Antibody variants against an insect FKBP domain

The target was the FKBP-type prolyl isomerase domain of the 46 kDa FK506-binding nuclear protein from Spodoptera frugiperda. The site was an aromatic pocket, formed by strands and a short helix, together with the loops around it.

Target sequence: GKVVMVYYEGRLKQNNKMFDNCVKGPGFKFRLGSKEVISGWDVGIAGMKVGGKRKIVCPPAMAYGAKGSPPVIPPNSTLVFEVDLKNVK

Starting antibody Fv: VH: EVQLVQSGAEVKKPGSSVKVSCKASGYISGGSIASWVRQAPGQGLEWMGVIPPLVGIINYAQKFQGRVTITADESTSTAYMELSSLRSEDTAVYYCARTQLILLVKFAYWGQGTLVTVSS VL: NFMLTQPHSVSESPGKTVTISCTRSSGSIDDNYLQWYQQRPGSAPTTVIYEDTKRPSGVPDRFSGSIDSSSNSASLTISGLKTEDEADYYCQSYDHSVSVDVFGGGTKLTVL

The predicted pose of the binder on its target:
Amino acid sequence: GKVVMVYYEGRLKQNNKMFDNCVKGPGFKFRLGSKEVISGWDVGIAGMKVGGKRKIVCPPAMAYGAKGSPPVIPPNSTLVFEVDLKNVK
Amino acid sequence: EVQLVQSGAEVKKPGSSVKVSCKASGYISGGSIASWVRQAPGQGLEWMGVIPPLVGIINYAQKFQGRVTITADESTSTAYMELSSLRSEDTAVYYCARTQLILLVKFAYWGQGTLVTVSS
Amino acid sequence: NFMLTQPHSVSESPGKTVTISCTRSSGSIDDNYLQWYQQRPGSAPTTVIYEDTKRPSGVPDRFSGSIDSSSNSASLTISGLKTEDEADYYCQSYDHSVSVDVFGGGTKLTVL
């Protein structure tokens, strides 16, 4: 339920192409565990400490599923994130 | 919080072009996606095209292919839509909409809309 | 290329339930996620349903979405109608064959 701020890079596992990043500024802000983001993030970021870094591998069931998020995320995509926890409020 | 601020209303003659800007205030990610949607007076929403600039994809609705150009300037967090060879039926409110892919909502942020009036 | 067809208007009294349909003309409605948007006069749309059935944070649970594969349609159901629900409602999905988003024609909901 805490608000977190993260830097991250996200890539498609199948071809290692980056589809998103946040590496500057105060970080990407969201309320952890509140279904504001894909479930792989709510699960994978839980328990991190400020200054911590994690590689989070999100299978389709914890990301965008069989249908994907076109045009960027294909069907059945596994997503790989490098996440850096910058702040917790 | 992200807010999208679009350029002001425009009055154009048939055959001319219009370029509408959409500047994000607040921080948005490098993979933010910009879409353009228009709405003629009394009519429904009509999708025009999308640019996810990080991955280099640009898609346009077939109706606008050849007349629409959508671009983004990542350094200023600004997206643009240019529509050429304007006709009276292009009179509409033009909306930009953006999202960050990690968010679950596809069109998470919307601009206030820009009225473009095409009259002879 | 498919279209999404919605009724032009629906009306119902406060406290009652309405259902707004959205029928896909060709191909399967199950091919891509379907969204619902609410648009009040003079305002940009806002999302009330994403990924067929899910509500964004802040949308009341009296809004629900469903898919009926046999009729190739989606429905937005609003229970316990309130006067502030009076708006235009649009469904939207992705057409993979031509790589575009498609909006339904919109439905004007009147709460009498």
């Amino acid at each position: 339920g805490k608000v977190v701020m993260v830097y991250y890079e996200g890539r498609l596992k199948q071809n290692n192409k980056m589809f998103d990043n946040c590496v500057k500024g105060p970080g990407f802000k969201f309320r952890l565990g509140s279904k504001e983001v894909i479930s792989g993030w709510d699960v994978g970021i839980a328990g991190m400490k400020v200054g911590g870094k994690r590689k989070i591998v999100c299978p389709p069931a914890m990301a965008y599923g069989a249908k994907g998020s076109p045009p960027v995320i294909p069907p059945n995509s596994t997503l790989v994130f490098e996440v850096d926890l910058k702040n917790v409020k | 919080e992200v807010q999208l601020v679009q350029s002001g209303a425009e009055v154009k003659k048939p055959g001319s072009s219009v370029k509408v800007s959409c500047k994000a205030s607040g921080y948005i990610s490098g993979g933010s996606i910009a879409s353009w949607v228009r709405q003629a007076p009394g009519q429904g929403l009509e999708w025009m095209g999308v640019i996810p600039p990080l991955v280099g994809i640009i898609n346009y609705a077939q109706k606008f292919q050849g007349r629409v150009t959508i671009t983004a300037d990542e350094s200023t967090s600004t997206a643009y839509m240019e529509l050429s060879s304007l006709r009276s039926e292009d009179t509409a409110v033009y909306y930009c909409a953006r999202t960050q892919l990690i968010l679950l909502v596809k069109f998470a942020y919307w601009g206030q809309g820009t009225l473009v009036t095409v009259s002879s | 290329n498919f279209m999404l067809t919605q009724p032009h208007s629906v009306s119902e009294s406060p406290g009652k339930t309405v259902t707004i349909s959205c029928t896909r003309s060709s191909g399967s409605i199950d091919d891509n996620y379907l969204q619902w948007y609410q648009q009040r006069p003079g305002s940009a749309p806002t999302t009330v349903i994403y990924e067929d059935t899910k509500r964004p944070s802040g949308v009341p649970d009296r809004f629900s979405g469903s898919i009926d594969s046999s009729s190739n349609s989606a429905s937005l159901t609003i229970s316990g109608l309130k006067t502030e629900d009076e708006a235009d409602y649009y469904c939207q999905s992705y057409d993979h064959s031509v790589s575009v988003d498609v909006f339904g024609g919109g439905t004007k909901l009147t709460v009498l």

Target Tyr8, Phe28, Trp41 and Phe81 lined the pocket, with Asp20, Glu36 and Tyr64 around its mouth. Below, antibody residues are marked heavy or light, and all others belong to the target. Numbering is sequential along each chain. However plausible they look, all structures and binding effects here were computed, not measured.

1. The first step combined light Asp30→Leu, Asp31→Asn, Tyr33→Phe and Tyr94→Gln. Light Asp30 had hydrogen-bonded to Lys67 through its backbone, with light Asp31 close by. Light Tyr33 had bonded to the Tyr64 backbone, and light Tyr94 had rested on Pro70. The variant was predicted to bind worse than the start. Light Gln94 added a bond to the Pro70 backbone, but light Phe33, lacking a hydroxyl, lost the Tyr64 bond, which may have contributed.

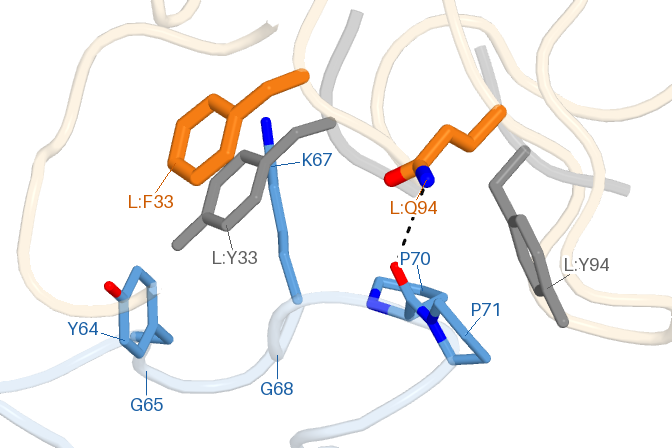
Light Tyr33→Phe and Tyr94→Gln near target Tyr64, Lys67 and Pro70, with old side chains gray, new ones orange and target residues blue. Throughout, dashed lines are the polar contacts of just the one model drawn; the text goes by what most predictions agree on, which may be fewer bonds.

2. Next came heavy Gly31→Asn, Ile102→Leu and Leu104→Gly, with light Tyr94→Leu at Pro70. Heavy Gly31 had bonded to Asp20, heavy Ile102 had filled the pocket, and heavy Leu104 had covered Glu36, Val37 and Ile38. The result was a predicted loss. Heavy Leu102 still reached the pocket, so the lost Asp20 bond and the rim left bare by glycine were plausible causes.

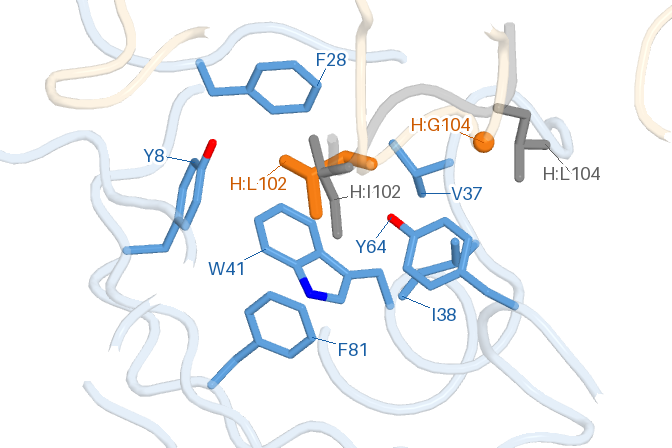
Heavy Ile102→Leu and Leu104→Gly with target Phe28, Val37, Ile38 and Trp41.

3. Heavy Tyr27→His, Ser29→Tyr, Gly30→Glu and Ser32→Thr changed a loop that had run along Asp20, Asn21 and Cys22. The set was predicted to be neutral and was not kept. Heavy His27 met Pro26, heavy Tyr29 took over Cys22, and heavy Glu30 bonded to Asn21. New contacts apparently offset lost ones.

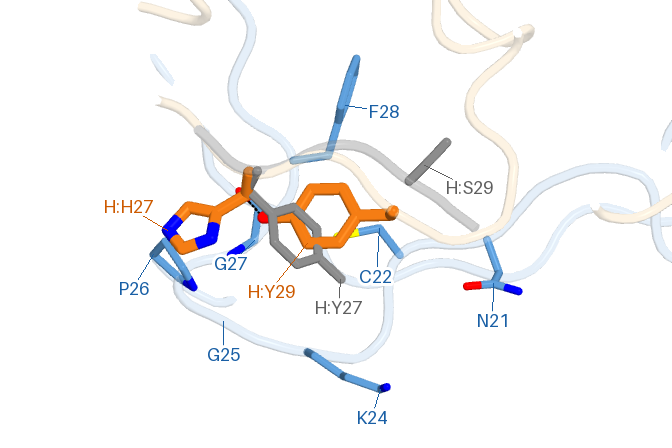
Heavy Ser29→Tyr and Tyr27→His beside target Cys22 and Pro26.

4. Heavy Gln100→Phe replaced a residue lying against Phe28, while light Tyr33→Ala removed the ring that had engaged Tyr64 and Lys67. The pair came out level in the prediction, so the start remained the best design so far. Heavy Phe100 stayed on Phe28, and light Ala33 only grazed Lys67. Either the tyrosine was dispensable or the phenylalanine compensated.

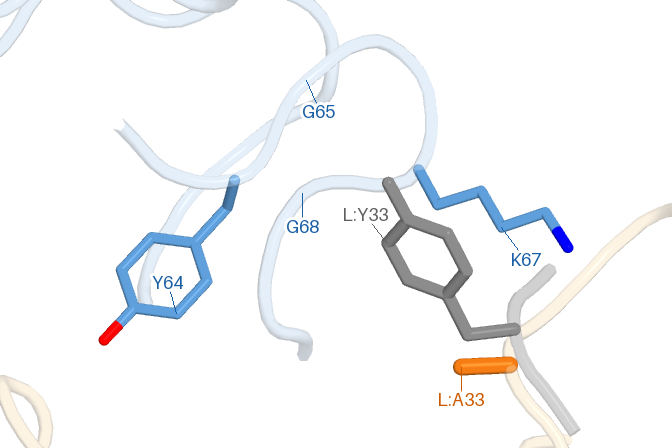
Light Tyr33→Ala beside target Tyr64 and Lys67.

5. Heavy Gly30→Tyr and light Tyr94→His altered residues that had contacted the Asn21 backbone and Pro70, respectively. Predicted binding hardly moved, and neither was kept. Both contacts survived, and heavy Tyr30 also leaned on Asn21, suggesting room for a side chain there.

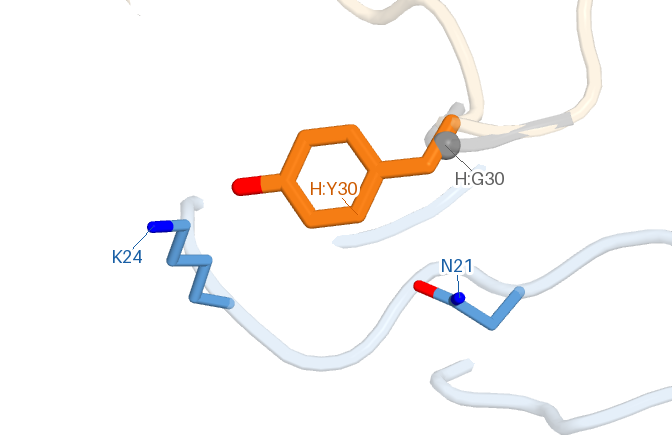
Heavy Gly30→Tyr near target Asn21 and Lys24.

6. Heavy Gly30→Leu, again at Asn21, was paired with heavy Ile102→Val. The isoleucine had touched Phe28, Val37, Ile38, Trp41 and Phe81. This pair was predicted to stabilize the complex and became the best design so far. Heavy Val102 kept the aromatic contacts and a backbone bond to Ile38, while heavy Leu30 settled against Asn21. The smaller branched residue may have fitted the pocket more comfortably, though neither mutation was tested alone.

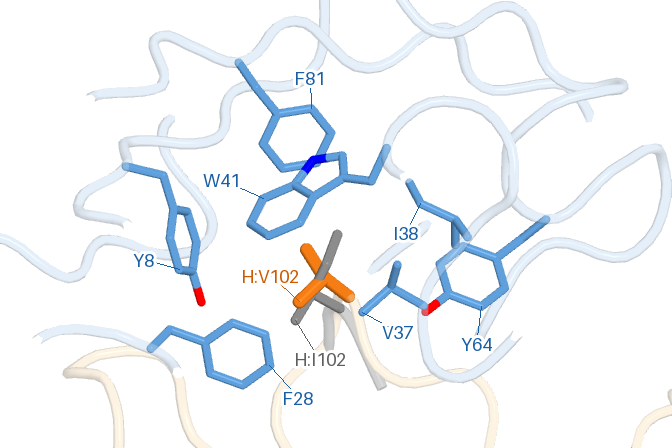
Heavy Ile102→Val among target Phe28, Ile38, Trp41 and Phe81.

7. Heavy Ser32→Asn changed a residue that had only brushed Asp20, and light Tyr33→Thr shortened the partner of Tyr64 and Lys67. The variant came out behind in the prediction. Light Thr33 still touched Lys67 but made no Tyr64 bond. That was a possible cost, although step 4 had lost the same bond without a net penalty.

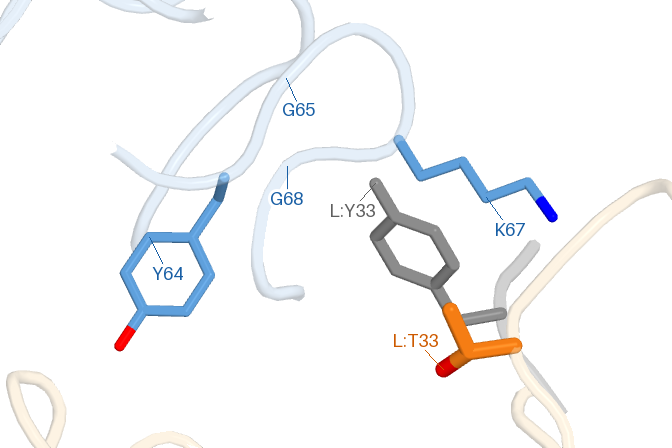
Light Tyr33→Thr near target Tyr64 and Lys67.

8. Heavy Leu30→Ser replaced the leucine on Asn21, and light Tyr33→Phe removed the hydroxyl bonded to Tyr64. Together they were predicted to be deleterious. Heavy Ser30 added a hydrogen bond to Asn21, perhaps too little to repay the lost leucine contact and Tyr64 bond.

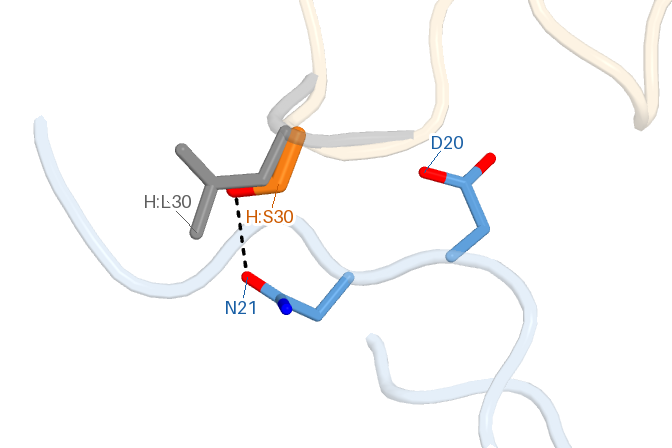
Heavy Leu30→Ser beside target Asp20 and Asn21.

9. Heavy Leu104→Pro came with light Tyr33→Lys. The leucine had spanned Lys35 to Ile38 and bonded to the Glu36 backbone, while the tyrosine had held Tyr64 and Lys67. This was a predicted gain, and both were carried forward. Heavy Pro104 kept only Val37, and light Lys33 bonded to the backbones of Tyr64 and Gly68. Proline may have stiffened the loop, and lysine's amino group suits backbone carbonyls.

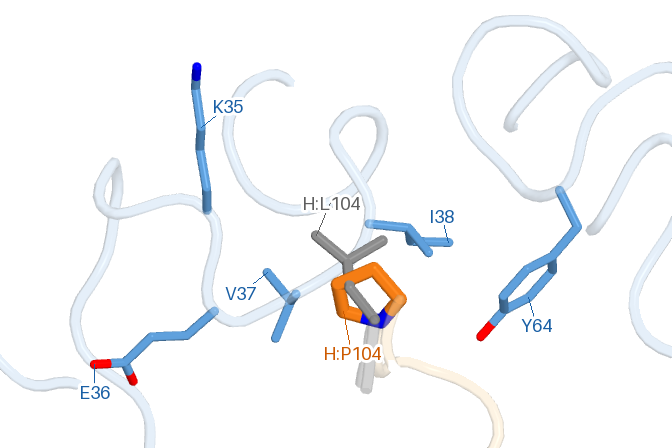
Heavy Leu104→Pro along target Lys35, Glu36, Val37 and Ile38.

10. Heavy Tyr27→Met and Leu103→Gly changed a ring now resting on Pro26 and a residue whose backbone bonded to Tyr64. They were predicted to destabilize the complex. Heavy Met27 stretched from Pro26 to Lys29, and heavy Gly103 kept the bond, so these contacts did not explain the result. Glycine may have loosened the loop.

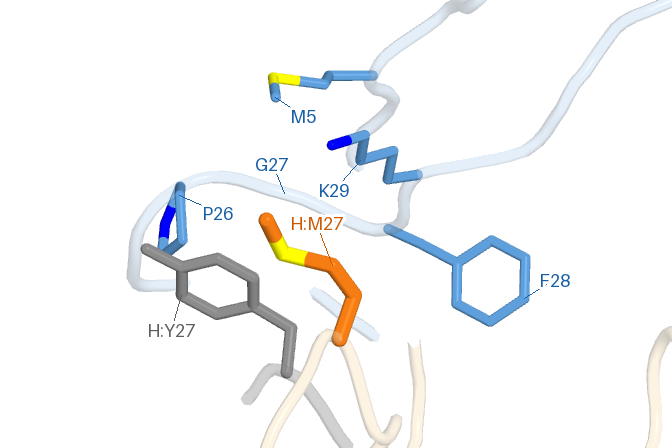
Heavy Tyr27→Met near target Pro26, Gly27, Phe28 and Lys29.

11. Heavy Leu30→Gly removed the side chain on Asn21, and heavy Leu103→Arg changed the residue bonded through its backbone to Tyr64. The pair came out ahead in the prediction and was kept. Heavy Arg103 lay against Phe28, bonded to the Lys29 backbone and formed a salt bridge with Glu36, while heavy Gly30 retained its backbone bond. A long, positive side chain probably suited this partly aromatic, partly acidic rim, though its effect was not isolated.

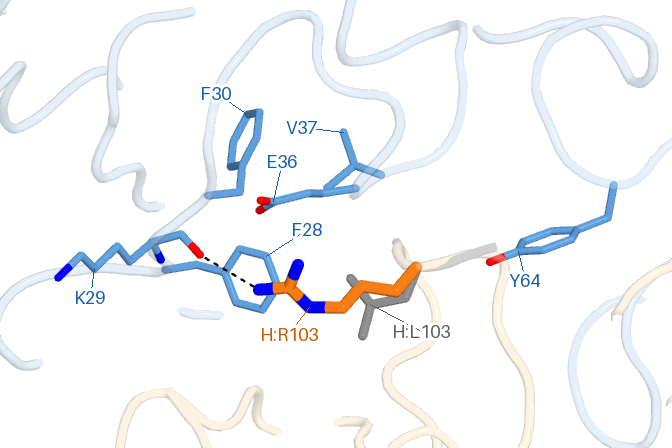
Heavy Leu103→Arg with target Phe28, Lys29 and Glu36.

12. Heavy Pro52→Ala, Gln100→Ile and Leu101→Pro joined light Lys33→Tyr. Heavy Pro52 had touched Val72, heavy Gln100 had met Phe28, heavy Leu101 had covered Phe19 and Val72, and light Lys33 had bonded to Tyr64 and Gly68. Predicted to bind better, this became the best design so far. Heavy Ile100 stayed on Phe28, heavy Pro101 sat against Phe19 and Asp20, and light Tyr33 kept the Tyr64 bond. Heavy Ala52 scarcely reached Val72. A stiffer, more hydrophobic loop at the pocket was one possible explanation.

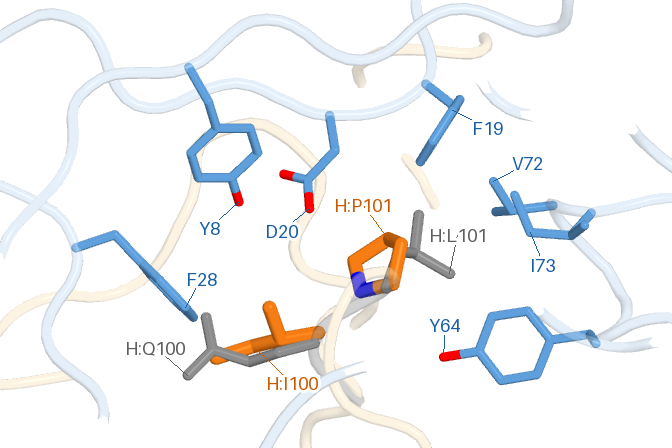
Heavy Leu101→Pro and Gln100→Ile near target Phe19, Asp20, Phe28 and Val72.

13. Heavy Leu54→Val shortened a residue covering Met18, Phe19 and Asp20, and heavy Arg103→Gly removed the side chain engaging Phe28, Lys29 and Glu36. A predicted loss followed. Heavy Val54 no longer reached Asp20, and heavy Gly103 kept only its backbone bond to Tyr64. Losing the salt bridge and its neighboring contacts likely mattered.

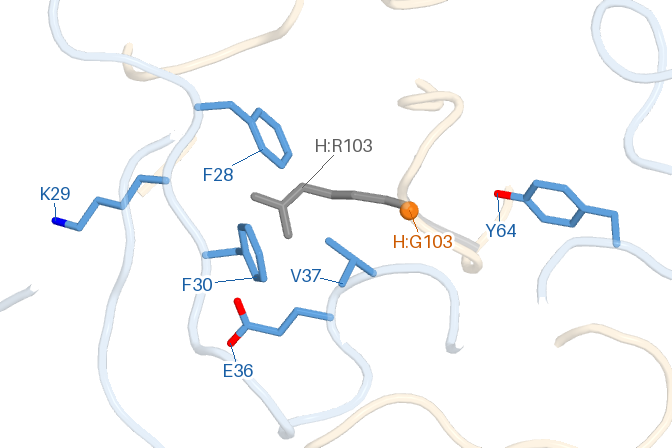
Heavy Arg103→Gly beside target Phe28, Lys29 and Glu36.

14. Heavy Gly30→Asp, Gly31→Arg and Val102→Tyr were combined with light Tyr94→Trp at Pro70. The glycines had bonded to Asn21 and Asp20, and the valine had occupied the pocket. This variant was predicted to bind far worse. Heavy Tyr102 bonded to Tyr8 but lost Phe81, and both glycines' backbone bonds disappeared, despite new contacts from heavy Arg31 to Asn21 and light Trp94 to Pro71. Tyrosine may have been too bulky to sit deeply, with the disturbed neighboring loop adding to the cost.

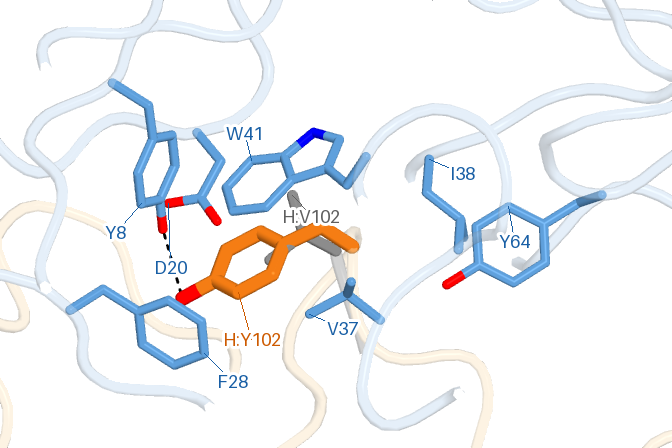
Heavy Val102→Tyr among target Tyr8, Phe28, Ile38 and Trp41.

15. Heavy Gly30→Ser, Ile33→Val, Ile100→Val and Arg103→Lys made conservative changes to partners of Asn21, Val72, Phe28 and Glu36, respectively. They were predicted to be neutral and were not kept. Heavy Val100 and Lys103 stayed on Phe28, but the salt bridge vanished and heavy Val33 drew back from Val72. Extra contact between heavy Ser30 and Asn21 may have compensated, or the bridge may have mattered less than covering Phe28.

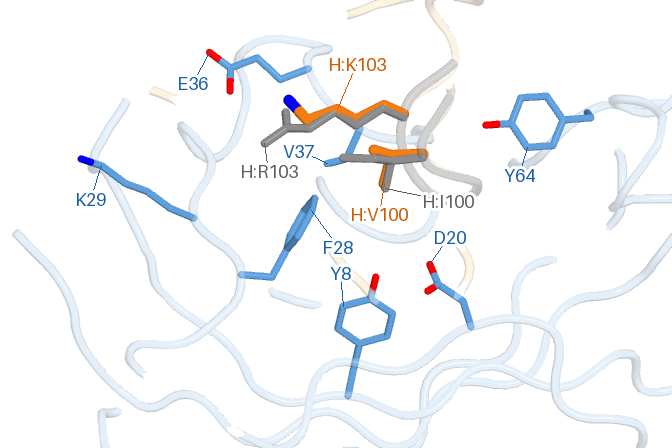
Heavy Arg103→Lys and Ile100→Val near target Phe28, Lys29 and Glu36.

The best design overall came from step 12 and was predicted to bind far better than the start. It carried heavy Pro52→Ala, Gln100→Ile, Leu101→Pro, Ile102→Val, Leu103→Arg and Leu104→Pro, with the original light chain.

Final sequence: VH: EVQLVQSGAEVKKPGSSVKVSCKASGYISGGSIASWVRQAPGQGLEWMGVIAPLVGIINYAQKFQGRVTITADESTSTAYMELSSLRSEDTAVYYCARTIPVRPVKFAYWGQGTLVTVSS VL: NFMLTQPHSVSESPGKTVTISCTRSSGSIDDNYLQWYQQRPGSAPTTVIYEDTKRPSGVPDRFSGSIDSSSNSASLTISGLKTEDEADYYCQSYDHSVSVDVFGGGTKLTVL

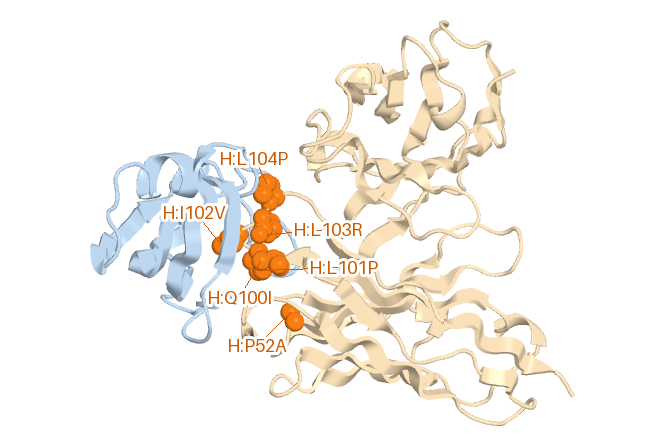
The whole final complex, with the target pale blue, the antibody pale orange and side chains that differ from the start as orange spheres.

For this target, the predictions favored an interface built on heavy 100 to 104, in CDR-H3. A compact hydrophobic valine at heavy 102 occupied the aromatic pocket, with prolines at heavy 101 and 104 and a nonpolar heavy 100 against Phe28. Heavy 103 did best as a long, positive residue lying across Phe28, with arginine also reaching Glu36.

Around that core, the favored design kept backbone bonds from heavy 30 and 31 to Asn21 and Asp20, hydrophobic heavy 54 and 55 over Phe19, and light Asp52 paired with Lys67. Every predicted gain had tyrosine or lysine at light 33, donating a hydrogen bond to the Tyr64 backbone. The predictions argued against glycine at heavy 103 or 104, and most strongly against a bulky ring at heavy 102 combined with charged residues at heavy 30 and 31. Because every step changed several residues, these preferences remain inferences from combinations.